User: How does a nanobody get a grip on a surface where greasy side chains sit among polar loops, so that covering the former risks taking water away from the latter?

Expert: It has to combine nonpolar packing with well-placed hydrogen bonds. That is the problem at this site on endoglucanase I from Rhynchosporium. Every structure and effect described here comes from computer prediction rather than measurement.

User: The target sequence, possibly a single domain, is: MPIKIQDLQHINIEMQWTYGLGSEPAVSTNVSDLIRYNVNTNVAIDMFLDDAQENSESSTQAKFEIMVWFASWGNNTFPIGFGNTTVSTYVLNGTTFNLYVGQNSNKQEVFTWLATNQTETFVGDITPLLSEITTMGNTSYPTGSTYLGHLSLGSEAFSANTSVIFTVPTLSLDIQGQPK

The starting nanobody is: QVQLQESGGGLVQAGGSLRLSCAASGGDIFNYAMAWFRQAPGKAREFAAGIRWFNDYTDYEDSVKGRFTISRDNAKNTMYLQMNSLKPEDTAVYYCAAVLAVKIDGFADPDDYDYWGKGTQVTVSS

Backbone model:
Amino acid sequence: MPIKIQDLQHINIEMQWTYGLGSEPAVSTNVSDLIRYNVNTNVAIDMFLDDAQENSESSTQAKFEIMVWFASWGNNTFPIGFGNTTVSTYVLNGTTFNLYVGQNSNKQEVFTWLATNQTETFVGDITPLLSEITTMGNTSYPTGSTYLGHLSLGSEAFSANTSVIFTVPTLSLDIQGQPK
Amino acid sequence: QVQLQESGGGLVQAGGSLRLSCAASGGDIFNYAMAWFRQAPGKAREFAAGIRWFNDYTDYEDSVKGRFTISRDNAKNTMYLQMNSLKPEDTAVYYCAAVLAVKIDGFADPDDYDYWGKGTQVTVSS
Repeated sequence: MPIKIQDLQHINIEMQWTYGLGSEPAVSTNVSDLIRYNVNTNVAIDMFLDDAQENSESSTQAKFEIMVWFASWGNNTFPIGFGNTTVSTYVLNGTTFNLYVGQNSNKQEVFTWLATNQTETFVGDITPLLSEITTMGNTSYPTGSTYLGHLSLGSEAFSANTSVIFTVPTLSLDIQGQPK
Repeated sequence: QVQLQESGGGLVQAGGSLRLSCAASGGDIFNYAMAWFRQAPGKAREFAAGIRWFNDYTDYEDSVKGRFTISRDNAKNTMYLQMNSLKPEDTAVYYCAAVLAVKIDGFADPDDYDYWGKGTQVTVSS
């Protein structure tokens, strides 16, 4: 990386996760426990993109942020743009994602693919979620020539009334682009 | 525009069970919060149970906790209220309500909700 969206062959992900309380890894996520302690968190892929290659590598200078939320919990957990009409829906390997678009406090345009059913695992190539955005005909959106310069997987813990533990017993990430 | 229609009300003996349904139409409700309110004769409409559609966050009024379970079915655009161990005090008209989830912090204030069903009567005999 950086890699142009049009040059991506795949972004293959295999991930399993749980959310628990305290310091003890959970075998499975207990939603009632997360509600009881007001836990607000997600499980997501976070990507930063820019038409300028150098800017795409910076989470603060990139023009675009594309997120994939595989799970979320809490009354105050929602993606940027969640109050807007769903921009698009895409089914990827049996998982349905709804797209929400808005601007964060850094003036970055944020695109969030939100899974409509919460799971503790994901296996698939997420590249179609990037390329779908480039085909929507909006001139303010990323294009095929936009660079993907930064990608992270993890959890955003927004708030909790107790310590939480995010456990990832399985993680595989394979990013493949075409040589120039 | 979201439209809500309740069903499943009726007459049941104390200790019995009922399942209420709230079918949503006329729009996508994925980014909504939804709730059940109830109104006994001569009383204000009061919160019973609420759910955030997209992440299954739920909350309950204390008097129904452990007896009522709120749930949803994405494929049918339908919210449910499973009511067990019913008491005469549960006798009321039950209403479903909906609002964009980003507009509220808790479920309990009926003035926060933009869309309402017409209600379904639940009567619990002793």

Numbering runs sequentially along each chain, without an antibody scheme. How do the two meet?

Expert: The binder's Phe30 in CDR1, Phe54 in CDR2 and Val102 in CDR3 share a patch formed by target Phe78, Phe82, Tyr100 and Leu114. Binder Arg52, Asn55 and Tyr57 meet the target loop at Gly74 and Asn75. Each round is compared with the reference, the best design so far, and swaps carry forward only when they improve on it.

User: What does Phe54Thr + Thr58Ala do in CDR2?

Expert: The modelled interface is about as good as before, so the reference stays. Threonine keeps the phenylalanine's contacts with target Phe82 and Leu114 but loses Phe78, while position 58 grazes target Ile35 either way. Binder Phe30 leaves target Phe82, and binder Arg52 gains a hydrogen bond to the target's Thr77 backbone. A large ring at 54 appears dispensable.

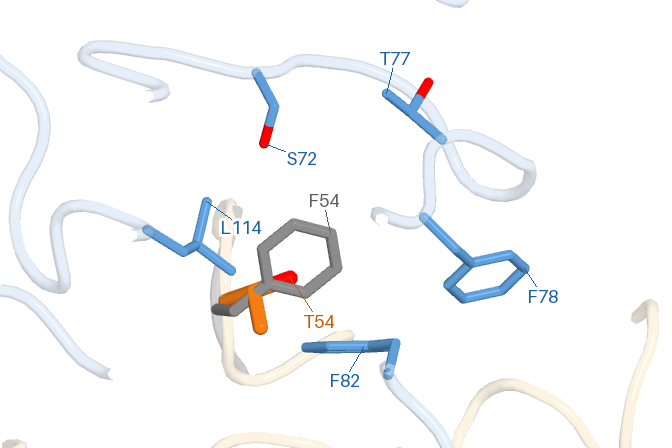
Phe54Thr is shown with the old side chain gray, the new one orange, and target residues including Phe78, Phe82 and Leu114 blue. Dashes in these pictures mark polar contacts in a single prediction; the text follows the consensus of the predictions, so the two can differ.

User: And Phe30Asp + Asn31Gln + Tyr57Trp?

Expert: The modelled interface deteriorates sharply. In the reference, binder Phe30 lies against target Phe82, Tyr100, Leu114 and Thr116, binder Asn31 bonds to the target backbone, and binder Tyr57 covers target Ile35, Gly74 and Asn75. The variant cannot be placed reliably. Burying a charged aspartate in a greasy patch is a plausible cost, but no swap is isolated.

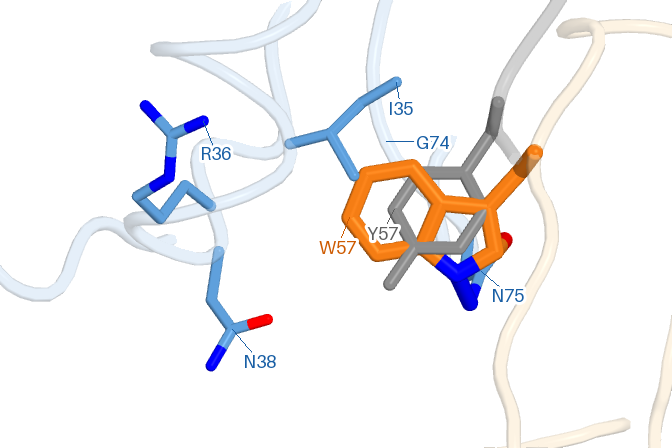
Tyr57Trp is shown near target Ile35, Gly74 and Asn75.

User: What about Phe30Tyr + Thr58Ser?

Expert: This pair is expected to hurt. Tyrosine retains the phenylalanine's packing and adds a hydrogen bond to the backbone of target Ala115, while serine, like threonine, only brushes target Ile35. The contacts do not explain the loss, though the new bond may fail to repay the cost of stripping water from the tyrosine hydroxyl.

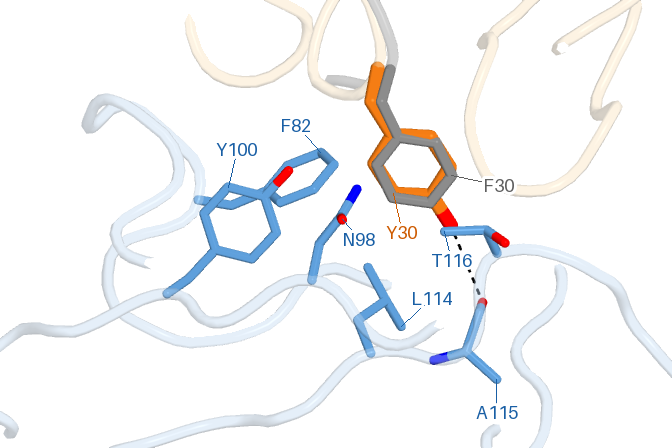
Phe30Tyr is shown among target Phe82, Tyr100, Leu114, Ala115 and Thr116.

User: How does Phe30Tyr + Arg52Ala + Gly106Trp fare?

Expert: It is predicted to impair binding severely, and no dependable arrangement emerges. Alanine removes the arginine side chain that lies against target Asn75 and Phe78, and tryptophan adds bulk where a CDR3 glycine skims Asn75. Either could contribute, as could the tyrosine.

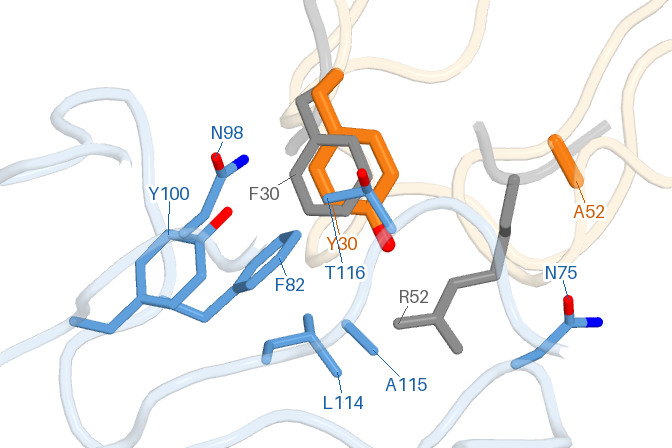
Phe30Tyr and Arg52Ala are shown with target Asn75, Phe82, Tyr100 and Leu114.

User: What happens with Asn31His + Thr58Met?

Expert: The modelled interface improves, making this the reference. Binder Asn31 touches target Phe82 and bonds to the backbone of Phe82 and Asn84. Histidine instead spreads across target Phe82, Gly83, Asn84, Thr85 and Tyr100, hydrogen bonding to that tyrosine. Methionine still hardly reaches target Ile35. Elsewhere, binder Asn55, Arg72 and Leu100 pick up target Ser72, Thr116 and Asn84 respectively, while binder Phe30 loses Phe82. The histidine's broader packing is a possible cause, although the swaps arrive together.

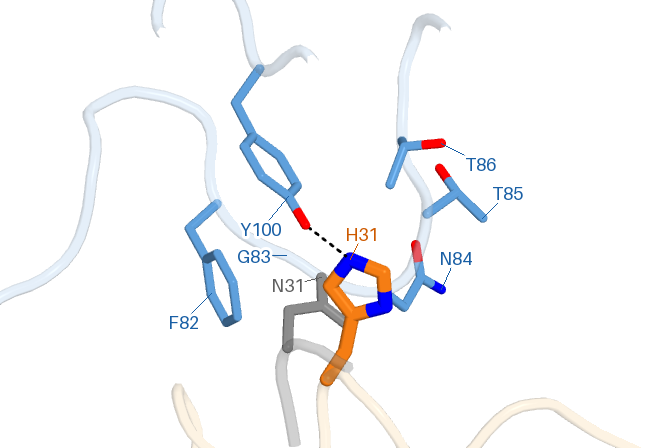
Asn31His is shown beside target Phe82, Gly83, Asn84, Thr85 and Tyr100.

User: And Met58Phe by itself?

Expert: The modelled interaction gets stronger, and Phe58 joins the reference. Where methionine only grazes target Ile35, phenylalanine rests against Val31, Ser32 and Ile35 on a target helix. A broad, rigid ring probably covers nonpolar surface that threonine, alanine, serine and flexible methionine leave open.

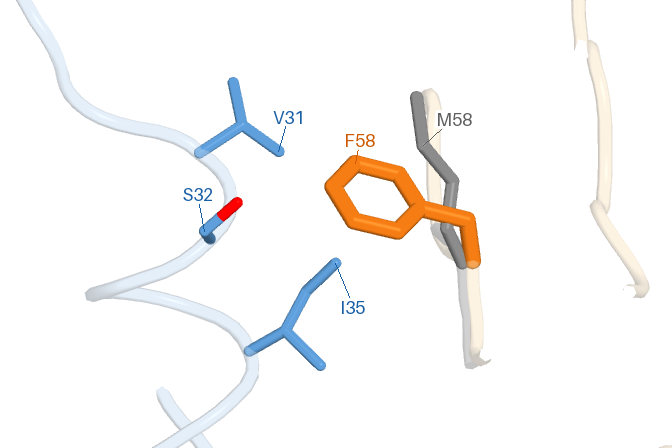
Met58Phe is shown next to target Val31, Ser32 and Ile35.

User: What does Arg52Tyr + Asn55Leu + Phe58Tyr give?

Expert: These CDR2 swaps are expected to hurt badly, and the binder's position becomes uncertain. In the reference, Arg52 bonds to target Gly74 and Asn75, Asn55 bonds to the Gly74 backbone, and Phe58 covers the helix. Leucine's side chain cannot hydrogen bond, which may matter, but the three effects cannot be separated.

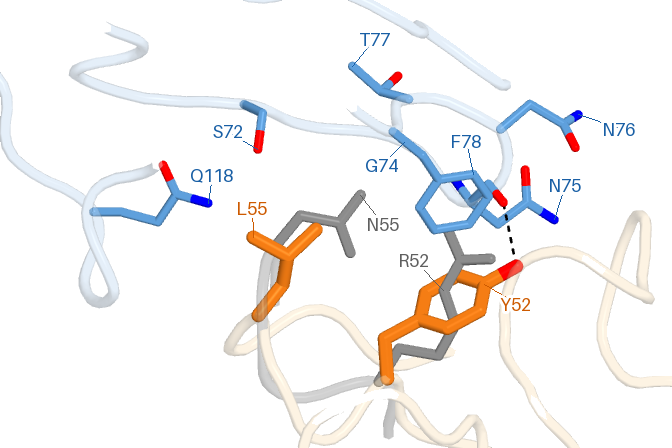
Arg52Tyr and Asn55Leu are shown with target Ser72, Gly74, Asn75 and Phe78.

User: How about Arg52Leu + Pro110Glu?

Expert: Predicted binding is essentially unchanged, so neither swap is kept. Leucine still leans on target Asn75 but gives up the arginine's hydrogen bonds and its contact with Phe78. Binder position 110 has no lasting target contact in either form. Nearby contacts shuffle, with binder Ala101 replacing Val102 against target Phe78. The arginine's bonds therefore seem replaceable.

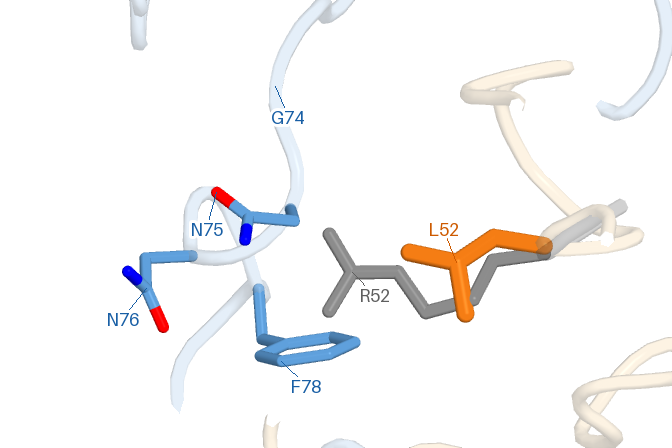
Arg52Leu is shown near target Gly74, Asn75, Asn76 and Phe78.

User: What comes of His31Asp + Arg52Asn + Phe54Met?

Expert: The modelled interaction gets much weaker, leaving no trustworthy new contacts to inspect. The swaps remove the histidine ring from target Phe82 and Tyr100, the arginine from target Asn75, and the phenyl ring from target Phe78, Phe82 and Leu114. A carboxylate may suit that aromatic surface poorly, though this round cannot single it out.

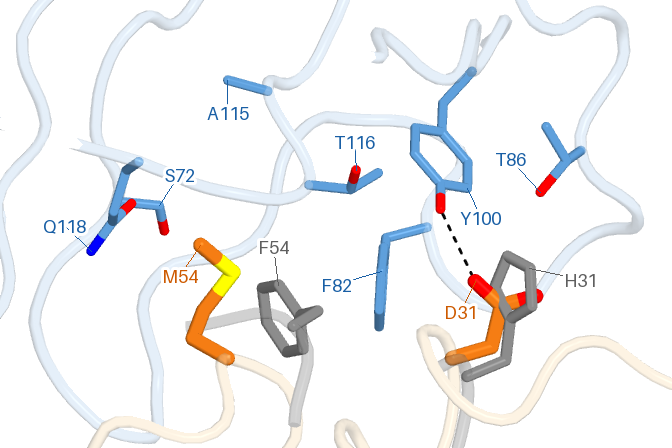
Phe54Met and His31Asp are shown with target residues including Ser72, Phe82 and Tyr100.

User: And His31Leu + Phe54His + Asp56Gly?

Expert: This combination is predicted to improve binding, and all three swaps enter the reference. Leucine keeps the packing against target Phe82, Asn84, Thr85 and Tyr100, without histidine's hydrogen bond. At 54, histidine preserves the contacts with target Phe78, Phe82 and Leu114 and adds a bond to the Thr77 backbone. Glycine gives up the aspartate's bond to target Gln118.

Binder Asp28, Phe30 and Ala101 also gain contacts with target Thr86, Phe82 and Phe78 respectively, while binder Arg52 lets go of Gly74 and Phe78. Histidine may suit the border between greasy side chains and polar backbone, but the credit belongs to the set.

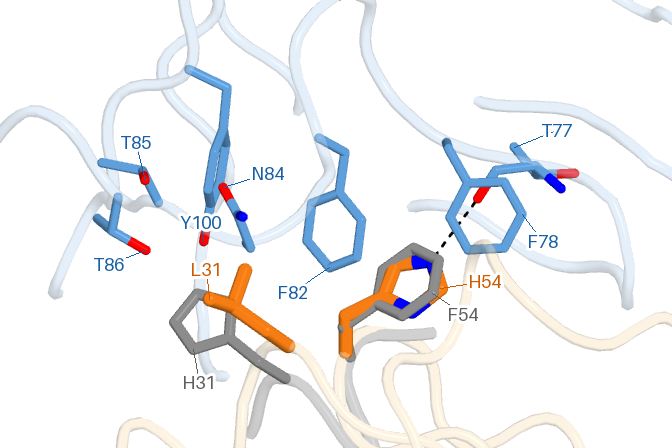
His31Leu and Phe54His are shown with target Thr77, Phe78, Phe82, Asn84 and Tyr100.

User: What does Asn55Tyr do alone?

Expert: The modelled interface deteriorates greatly. Asparagine hydrogen bonds to the backbone of target Gly74, whereas the tyrosine variant finds no convincing placement. This single swap suggests that a compact amide fits against the loop where a long aromatic side chain cannot.

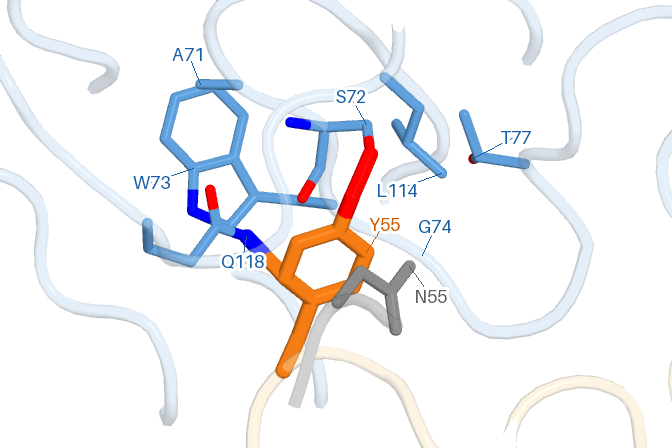
Asn55Tyr is shown beside target Ser72, Trp73, Gly74 and Thr77.

User: What about Tyr57Gly?

Expert: It is expected to hurt. The tyrosine covers target Ile35, Gly74 and Asn75, while glycine makes only glancing contact with Ile35 and Asn75. Binder Arg52 and Asp105 also lose hydrogen bonds to Asn75, and new contacts there from binder Phe58 and Phe107 apparently fail to compensate. The ring may both bury surface and hold Asn75 in place for its partners.

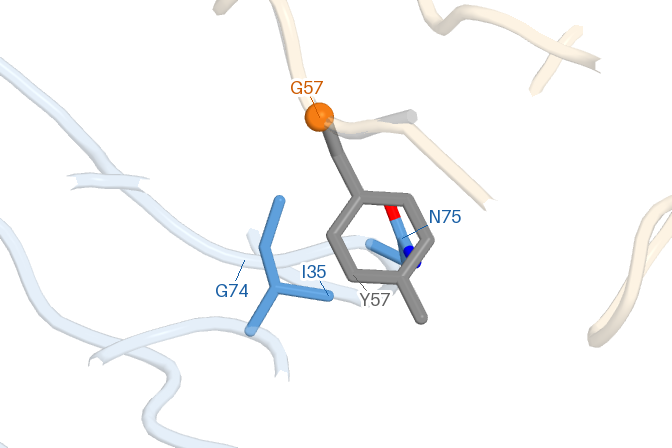
Tyr57Gly is shown with target Ile35, Gly74 and Asn75.

User: How does Asn55His + Leu100Met turn out?

Expert: The modelled interaction becomes far weaker, with no credible bound arrangement. The reference uses Asn55 to bond to target Gly74 and Leu100, in CDR3, to touch target Asn84. Histidine can hydrogen bond, but its ring may have the wrong shape here. That would fit the Asn55Tyr result without clearing the methionine.

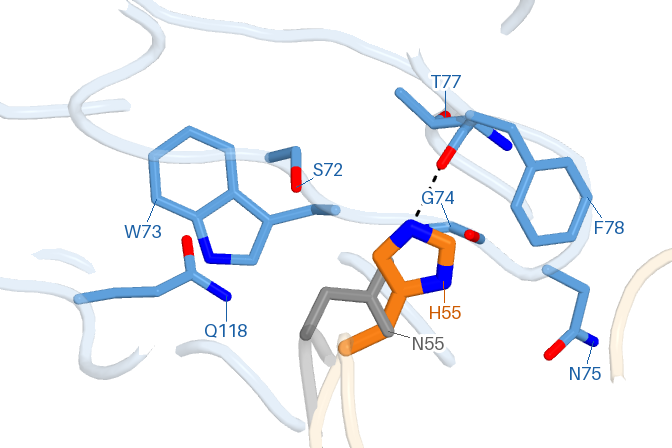
Asn55His is shown near target Ser72, Gly74, Asn75 and Thr77.

User: And Tyr57Asn + Leu100Tyr + Val102Phe?

Expert: Together they are predicted to impair binding greatly. The new Asn57 touches target Ile35 and Gly74 and bonds to Gly74 and Asn75, but lacks the ring's packing on Asn75. Tyrosine at binder position 100 loses the leucine's contact with target Asn84. Phenylalanine at 102 keeps target Phe78 and Gly83 but loses Phe82. Binder Leu31 also slips from target Asn84 and Thr85 toward Gly83. Added hydrogen bonds seem unable to offset the disturbed packing.

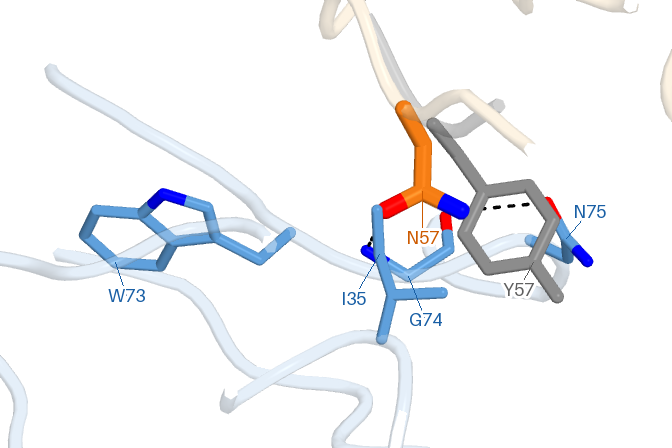
Tyr57Asn is shown beside target Ile35, Trp73, Gly74 and Asn75.

User: What is the effect of Asn55Glu + Val102Leu?

Expert: The modelled interface deteriorates steeply, and the new contacts are too uncertain to describe. Glutamate puts extra length and charge where asparagine bonds to the target's Gly74 backbone. Leucine enlarges a valine that sits against target Phe78, Phe82 and Gly83. Either might spoil a close fit.

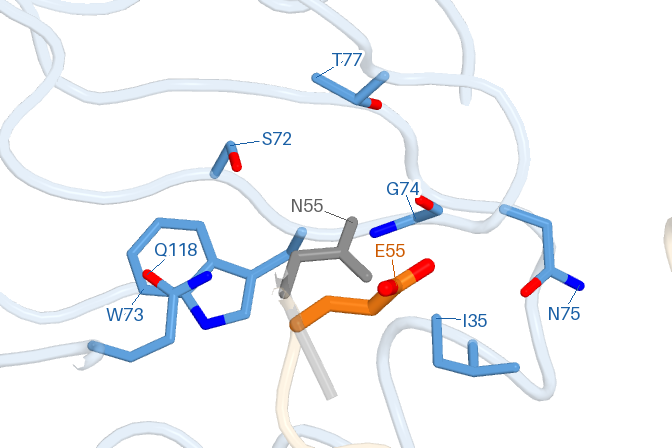
Asn55Glu is shown with target Ser72, Gly74, Asn75 and Gln118.

User: What does Leu31Tyr do?

Expert: The modelled interaction gets weaker, so leucine stays. Tyrosine keeps the leucine's packing partners, adds target Gly83, and bonds to target Tyr100 and the backbone of Thr85 and Thr86. However, binder Asp28 loses its bond to target Thr86, binder His54 leaves target Leu114, and binder Asp105 loses its backbone bond to target Asn75. The larger ring may gain locally by shifting the rest of the binder.

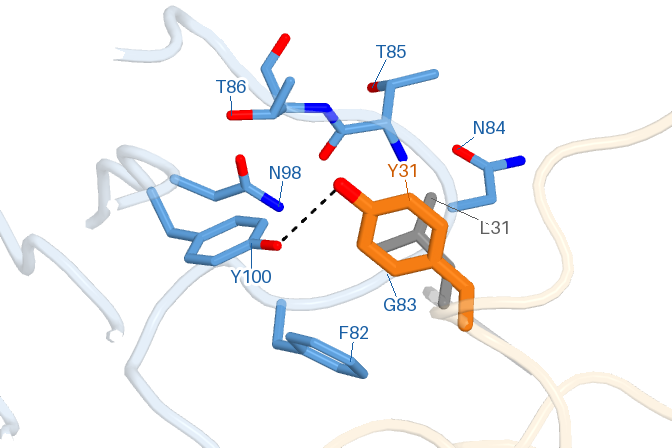
Leu31Tyr is shown among target Phe82, Asn84, Thr85, Thr86 and Tyr100.

User: Which design comes out best overall?

Expert: It is the reference carrying Asn31Leu + Phe54His + Asp56Gly + Thr58Phe relative to the start. Its interface is modelled with confidence, and it is predicted to bind far better than the starting nanobody.

Its sequence is: QVQLQESGGGLVQAGGSLRLSCAASGGDIFLYAMAWFRQAPGKAREFAAGIRWHNGYFDYEDSVKGRFTISRDNAKNTMYLQMNSLKPEDTAVYYCAAVLAVKIDGFADPDDYDYWGKGTQVTVSS

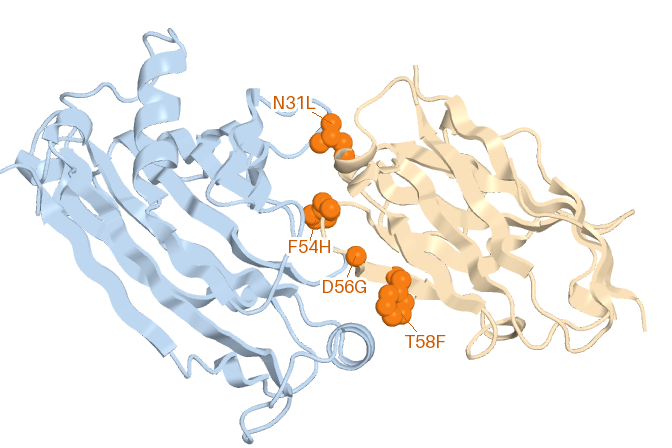
The final complex is shown with the target pale blue, the binder pale orange, and side chains that differ from the start as orange spheres.

User: What does this target want from a binder?

Expert: The predictions favor covering the target's aromatic patch with binder Phe30, a medium-sized residue such as Leu31, His54 and compact Val102, although most of that evidence comes from combined swaps. Single swaps support Phe58 against the target helix, Tyr57 over target Ile35 and Asn75, and the small amide of Asn55 at the target's Gly74 backbone. Binder positions 52 and 54 show some tolerance.

They disfavor tyrosine at binder positions 31 and 55, and removing the ring at 57. Less certainly, they argue against tyrosine at 30, aspartate at 30 or 31, and the other replacements tried for Asn55. Extra hydrogen bonds are not expected to help when they cost packing or dislodge contacts elsewhere.